Biochemist: The target is the endoribonuclease YoeB from Lactobacillaceae, with this sequence: MNNWHVQAVKSARKDLKKARQSNLNRALMEIIDTLRTNPYAQTQSFEKLTPPAAGKYSRRLNSQHRVVYIIDIPSHTVTILSAWSHYE

The starting antibody Fv is: VH: QVQLVQSGAEVKKPGSSVKVSCKAFGGTFSNLVISWVRQAPGQGLEWMGRIIIIFGTTNYAQKFQGRVTLIADKSTNTAYMELSSLRSEDTAVYYCAGIDPSTSGFPFYIWGQGTMVTVSS VL: DIQMTQSPSSLSASVGDRVTITCRASQGIDYNLAWYQQKPEKAPKSLIKAADILLSGVPSRFSGSGSGTDFTLTISSLQPEDFATYYCQQTYRLPLTFGGGTKVEIK

Structural biologist: Every structure and binding outcome here is a computed prediction, and none comes from an assay.

Biochemist: Numbering sequentially along each chain, with H: for the antibody's heavy chain and L: for its light chain, what does L:Asp30 to Ile do?

Structural biologist: It is expected to reduce affinity, so the starting design remains the parent. In CDR-L1, L:Asp30 forms a salt bridge with target Lys48 and rests against Ala53 and Gly55. Isoleucine keeps the packing but has no charge to offer the lysine, which probably explains the loss.

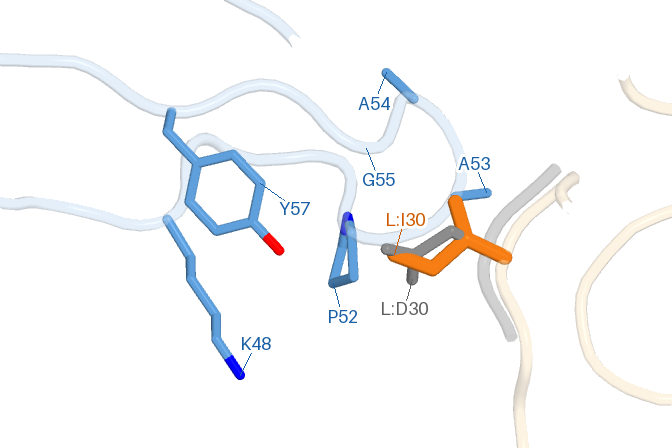
L:Asp30 to Ile near target Lys48, Ala53 and Gly55, with the old side chain gray, the new one orange and target residues blue. Only one of the repeated predictions is pictured each time, with dashes for its possible hydrogen bonds; some don't hold up in repeat predictions, and the text doesn't count them.

Biochemist: What about L:Tyr92 to Gly?

Structural biologist: That is predicted to be neutral, and the parent stays. This CDR-L3 tyrosine only grazes target Lys48 and Ile73, and glycine still brushes Ile73. The tyrosine side chain seems to bring little net benefit.

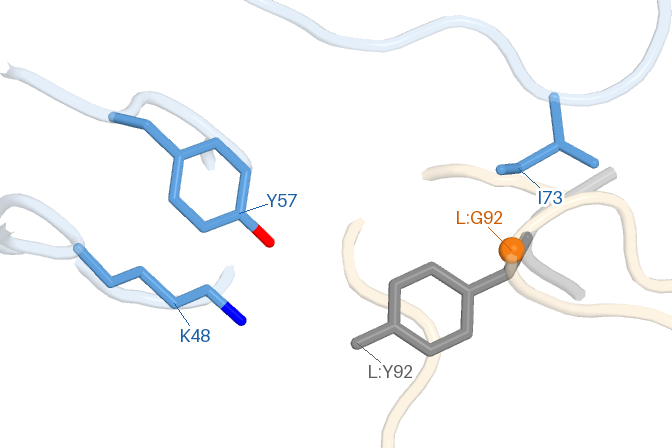
L:Tyr92 to Gly, with target Lys48, Tyr57 and Ile73.

Biochemist: And L:Asp30 to Tyr together with L:Tyr31 to Trp?

Structural biologist: This mutant is expected to be a much weaker binder and is dropped. It cannot be placed reliably on the target. In the parent, L:Tyr31 lies against target Ala53 and Ala54, with a hydrogen bond between its backbone and that of Ala53. The pair enlarges both side chains and removes the charge facing Lys48, and either change could be responsible.

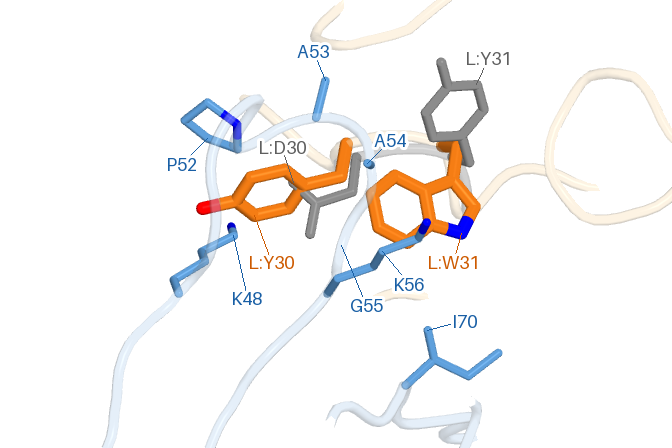
L:Asp30 to Tyr and L:Tyr31 to Trp, overlaid on the parent's pose near target Lys48, Ala53 and Ala54.

Biochemist: How does L:Tyr92 to Trp fare?

Structural biologist: It is predicted to be highly damaging, so it is set aside. The tyrosine's faint contacts with target Lys48 and Ile73 give way to an uncertain binding mode. Since glycine is tolerated, the trouble may be too little room for tryptophan's two rings.

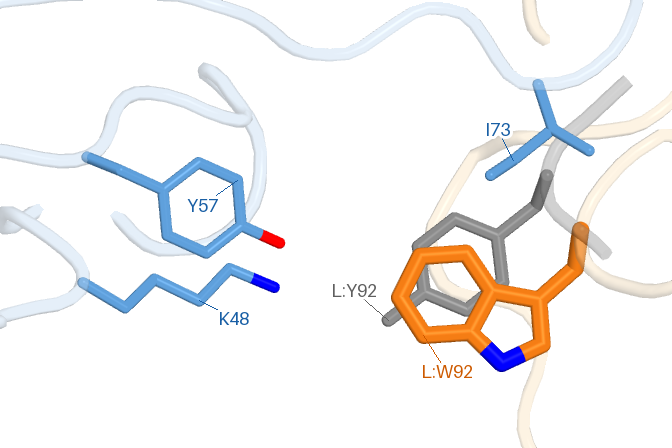
L:Tyr92 to Trp beside target Lys48, Tyr57 and Ile73.

Biochemist: What happens with H:Ser102 to Gly?

Structural biologist: Affinity is expected to stay about the same, and the parent is retained. Both residues make only glancing contact with target Gln7 from CDR-H3, so the hydroxyl appears dispensable. Elsewhere, H:Phe55 loses its packing against target His76 at no evident net cost.

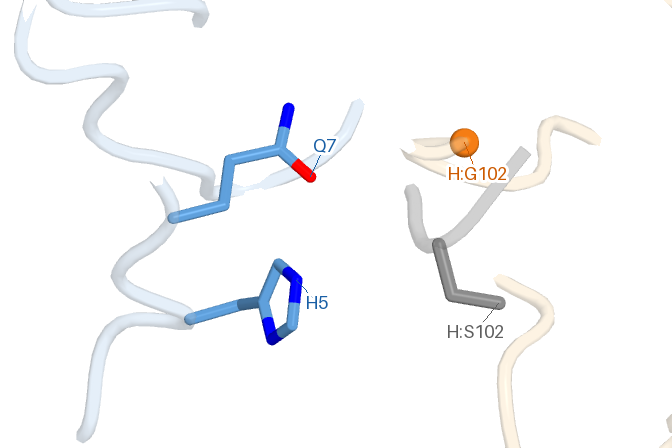
H:Ser102 to Gly, with target His5 and Gln7.

Biochemist: And H:Arg50 to Thr?

Structural biologist: That mutant is predicted to bind far more weakly and is discarded. The arginine reaches from CDR-H2 to hydrogen-bond with the backbone of target Ile73. With threonine, no dependable complex emerges. It can form hydrogen bonds too, but is probably too short to make this one.

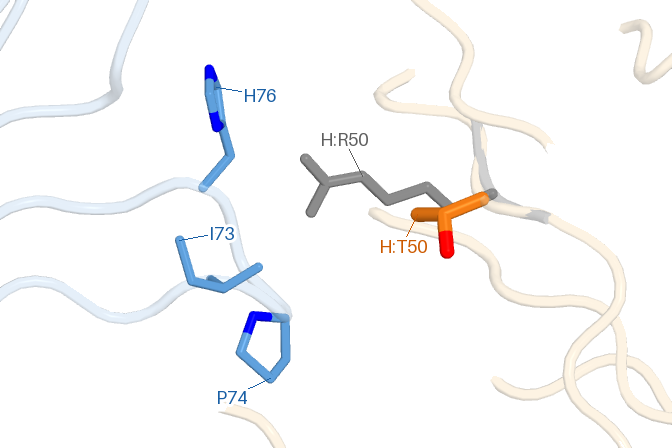
H:Arg50 to Thr on the parent's pose, near target Ile73, Pro74 and His76.

Biochemist: What does L:Leu94 to Ser do?

Structural biologist: It is expected to reduce affinity sharply, so the leucine stays. This CDR-L3 residue sits against target Ile73, pairing two hydrophobic side chains. Small, polar serine would cover that surface poorly, which may be why the mutant has no well-defined placement.

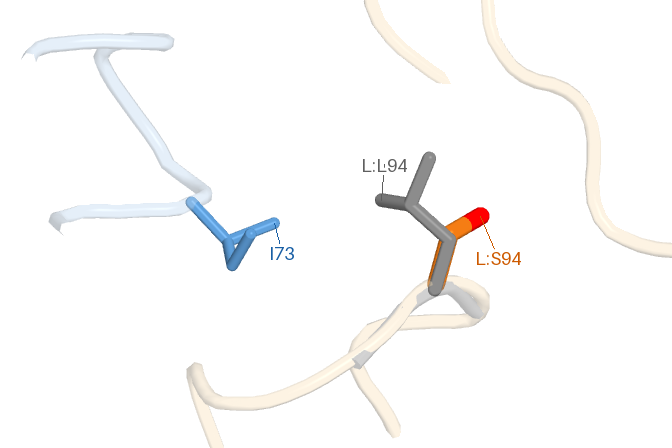
L:Leu94 to Ser, superimposed on the parent's pose beside target Ile73.

Biochemist: How about H:Val33 to Ser?

Structural biologist: It is predicted to be deleterious and is not kept. The valine in CDR-H1 packs against target Ser75. Serine preserves that contact and adds a hydrogen bond to the backbone of target Pro74. H:Arg50 also gains a bond to that backbone, and H:Phe106 meets target Ile70. However, H:Phe55 loses target His76, H:Pro101 loses His5, and L:Asp30 loses Ala53. The new hydrogen bonds apparently do not repay the disturbed packing.

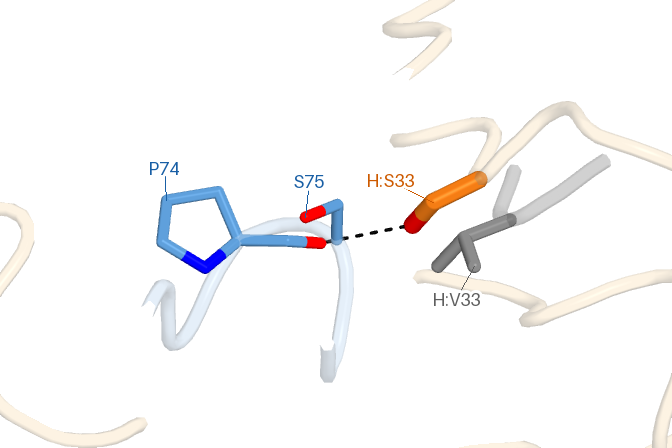
H:Val33 to Ser next to target Pro74 and Ser75.

Biochemist: And L:Tyr31 to Arg?

Structural biologist: A much weaker binder is expected, so the parent stands. The tyrosine rests on target Ala53 and Ala54, whereas the arginine mutant has no trustworthy fit. Arginine could in principle keep the backbone hydrogen bond, but two methyl groups offer its charge no partner, a plausible mismatch.

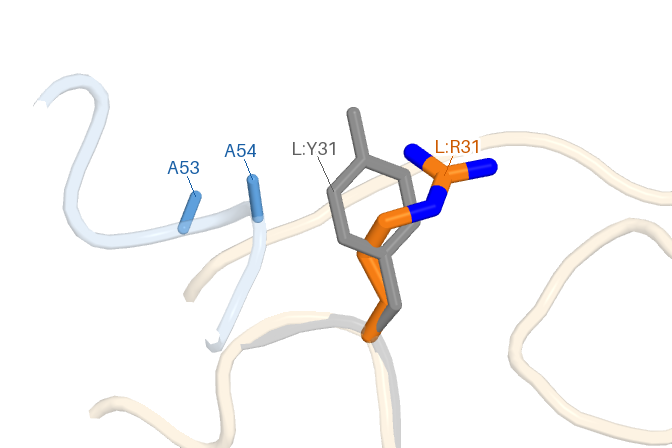
L:Tyr31 to Arg, laid onto the parent's pose by target Ala53 and Ala54.

Biochemist: What about H:Pro101 to His with L:Leu96 to Trp?

Structural biologist: Together they are predicted to be severely damaging, and neither is kept. H:Pro101 in CDR-H3 nestles against target His5, Ser75 and Thr77, while L:Leu96 in CDR-L3 meets Pro74. The mutant's orientation is unresolved. Both replacements are bulkier and might crowd these contacts, but their effects cannot be separated.

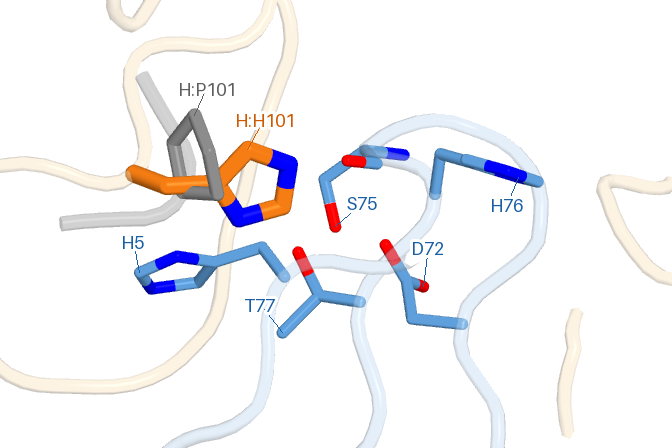
H:Pro101 to His on the parent's pose, with target His5, Ser75 and Thr77.

Biochemist: And H:Thr57 to Lys with L:Tyr31 to Leu?

Structural biologist: This pair is expected to enhance affinity, and the mutant becomes the parent. H:Thr57 in CDR-H2 just brushes target Met1, and the lysine makes no persistent contact. L:Leu31 keeps the backbone hydrogen bond to target Ala53 and the packing on Ala54, though it no longer packs on Ala53. Leucine may suit this small nonpolar patch, but the contacts do not explain the gain, and neither mutation can be credited alone.

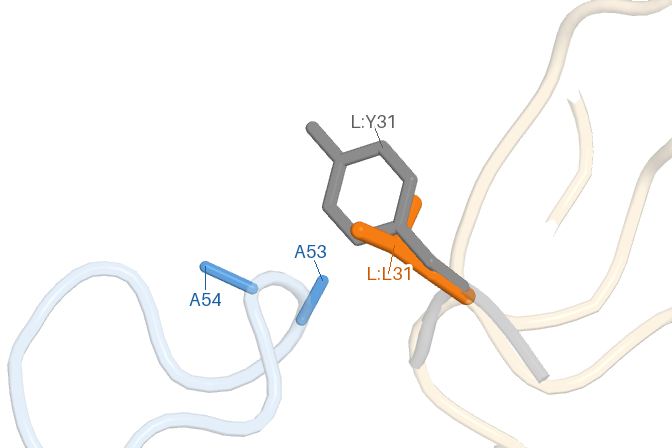
L:Tyr31 to Leu beside target Ala53 and Ala54.

Biochemist: From that parent, what do H:Phe55 to Thr and L:Asn32 to Leu do?

Structural biologist: The mutant is predicted to bind much more weakly and is rejected. H:Phe55 in CDR-H2 lies across target Asn2, Asn3, Trp4 and His76, while L:Asn32 in CDR-L1 hardly reaches Ile71. No convincing arrangement is found after the change. Losing the broad aromatic face is a reasonable suspect, though the leucine could also contribute.

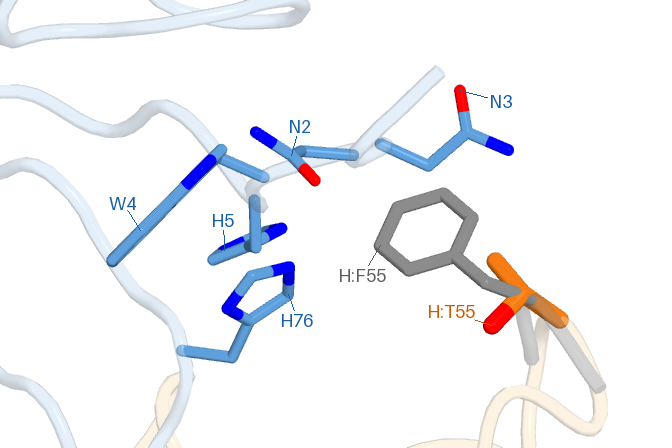
H:Phe55 to Thr near target Asn2, Asn3, Trp4 and His76.

Biochemist: How does L:Leu31 to Phe with L:Leu96 to Thr fare?

Structural biologist: It is predicted to be strongly deleterious, so both leucines remain. They contact target Ala53 and Ala54, and Pro74, respectively, but the mutant cannot be positioned with any certainty. The earlier tyrosine shows that a ring can fit at position 31, so I suspect thinner hydrophobic cover on Pro74, although the pair leaves that open.

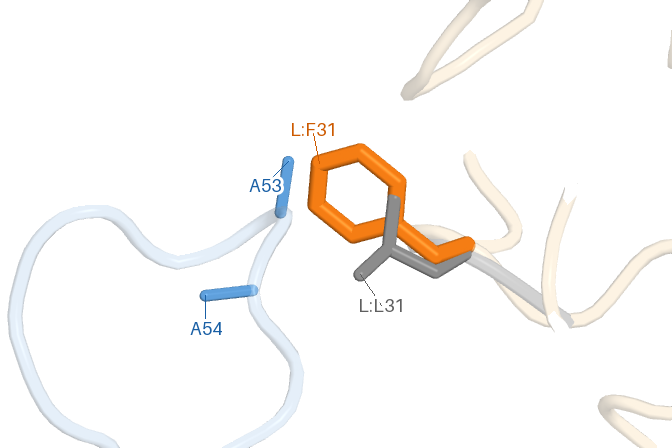
L:Leu31 to Phe, overlaid on the parent's pose at target Ala53 and Ala54.

Biochemist: What about L:Tyr92 to Phe?

Structural biologist: This mutant is predicted to bind more tightly and takes over as the parent. Removing the hydroxyl ends the faint contact with target Lys48 and leaves the one with Ile73, so these contacts give no clear reason. Perhaps the ring helps a little, the hydroxyl offsets that benefit, and tryptophan is too large, which would also fit the neutral glycine.

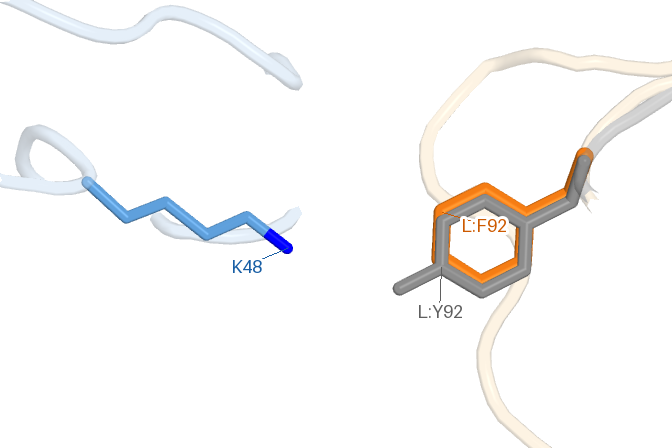
L:Tyr92 to Phe, with target Lys48.

Biochemist: And L:Leu31 to Ile with L:Leu94 to Gly?

Structural biologist: The combination is expected to reduce affinity greatly and is not adopted. In this parent, L:Leu31 only skims target Ala53 and Ala54, while L:Leu94 still packs against Ile73. The mutant has no reliable binding mode. Glycine would uncover Ile73, echoing the serine result, but isoleucine's branching near the backbone may matter too.

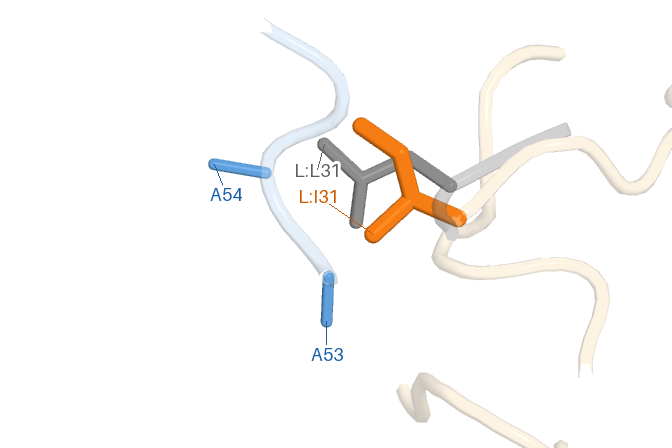
L:Leu31 to Ile, placed on the parent's pose near target Ala53 and Ala54.

Biochemist: What happens with H:Phe55 to Met and L:Thr91 to Lys?

Structural biologist: That is expected to be a far weaker binder, leaving the parent in place. H:Phe55 covers target Asn3, Trp4 and His76, and L:Thr91 in CDR-L3 adjoins Pro74. Where the mutant sits is unclear. Methionine lacks the flat ring and lysine brings a long, charged side chain toward a nonpolar proline, so either could be at fault.

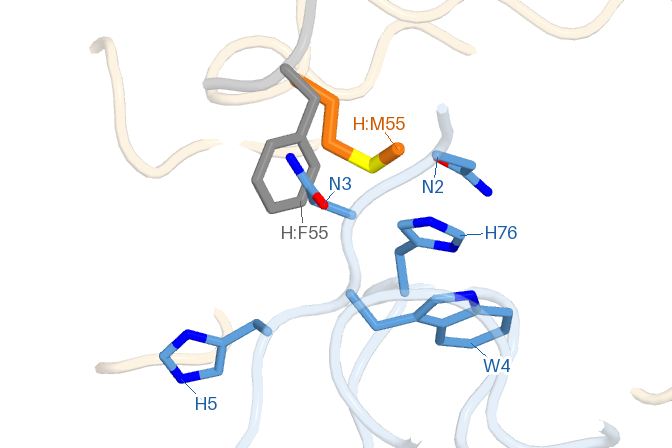
H:Phe55 to Met on the parent's pose, beside target Asn3, Trp4 and His76.

Biochemist: And H:Pro101 to Val with L:Leu96 to Val?

Structural biologist: They are predicted to be very damaging and are not carried forward. The parent's proline meets target His5 and Thr77, and its leucine meets Pro74, but the mutant yields no credible complex. Valine might loosen CDR-H3 at one site or fall short of Pro74 at the other, so staying hydrophobic appears insufficient.

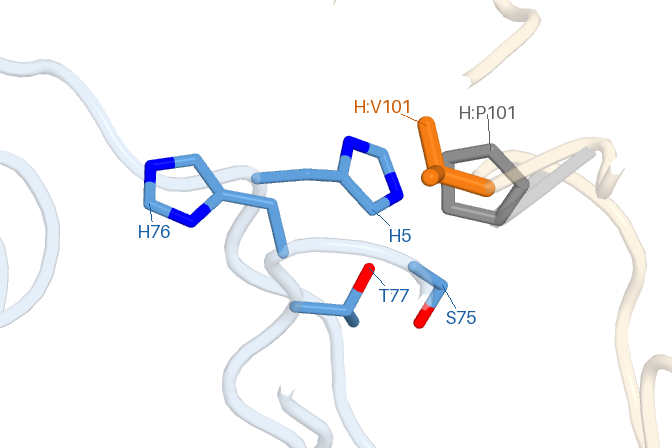
H:Pro101 to Val, superimposed on the parent's pose near target His5, Ser75 and Thr77.

Biochemist: Which design is best overall?

Structural biologist: The one carrying H:Thr57 to Lys, L:Tyr31 to Leu and L:Tyr92 to Phe. It is predicted to bind far more tightly than the starting design, with moderate confidence in the modelled interface. Its sequence is: VH: QVQLVQSGAEVKKPGSSVKVSCKAFGGTFSNLVISWVRQAPGQGLEWMGRIIIIFGKTNYAQKFQGRVTLIADKSTNTAYMELSSLRSEDTAVYYCAGIDPSTSGFPFYIWGQGTMVTVSS VL: DIQMTQSPSSLSASVGDRVTITCRASQGIDLNLAWYQQKPEKAPKSLIKAADILLSGVPSRFSGSGSGTDFTLTISSLQPEDFATYYCQQTFRLPLTFGGGTKVEIK

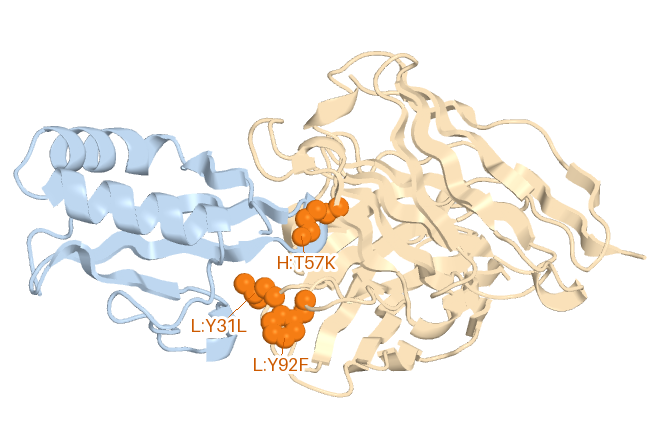
The final complex, with the target pale blue, the binder pale orange and side chains that differ from the start as orange spheres.

Biochemist: What does this target want from a binder?

Structural biologist: The predictions favor close, largely hydrophobic packing around target Ile73 to His76. L:Leu94 covers Ile73, while H:Ile99, H:Tyr109, L:Thr91 and L:Leu96 surround Pro74. H:Val33 meets Ser75, and H:Ile52 meets His76. Around these, the model has aromatic H:Phe55 on target Asn3, Trp4 and His76, compact H:Pro101 on His5 and Thr77, and H:Phe106 on Ile70.

They also favor a long hydrogen-bond donor at H:Arg50 for the target's Ile73 backbone, and a negative charge at L:Asp30 for Lys48. L:Lys49, in the framework, forms another salt bridge with target Asp72, though no mutant tests it. At the margins, they prefer L:Phe92, and L:Leu31 in company with H:Lys57, none of which contacts the target much in the final model.

They argue against removing the L:Asp30 charge, shortening H:Arg50, putting serine at H:Val33 or L:Leu94, and placing arginine at light position 31 or tryptophan at light position 92. H:Phe55, H:Pro101, L:Thr91 and L:Leu96 also look best left alone, although the evidence there comes only from paired mutations.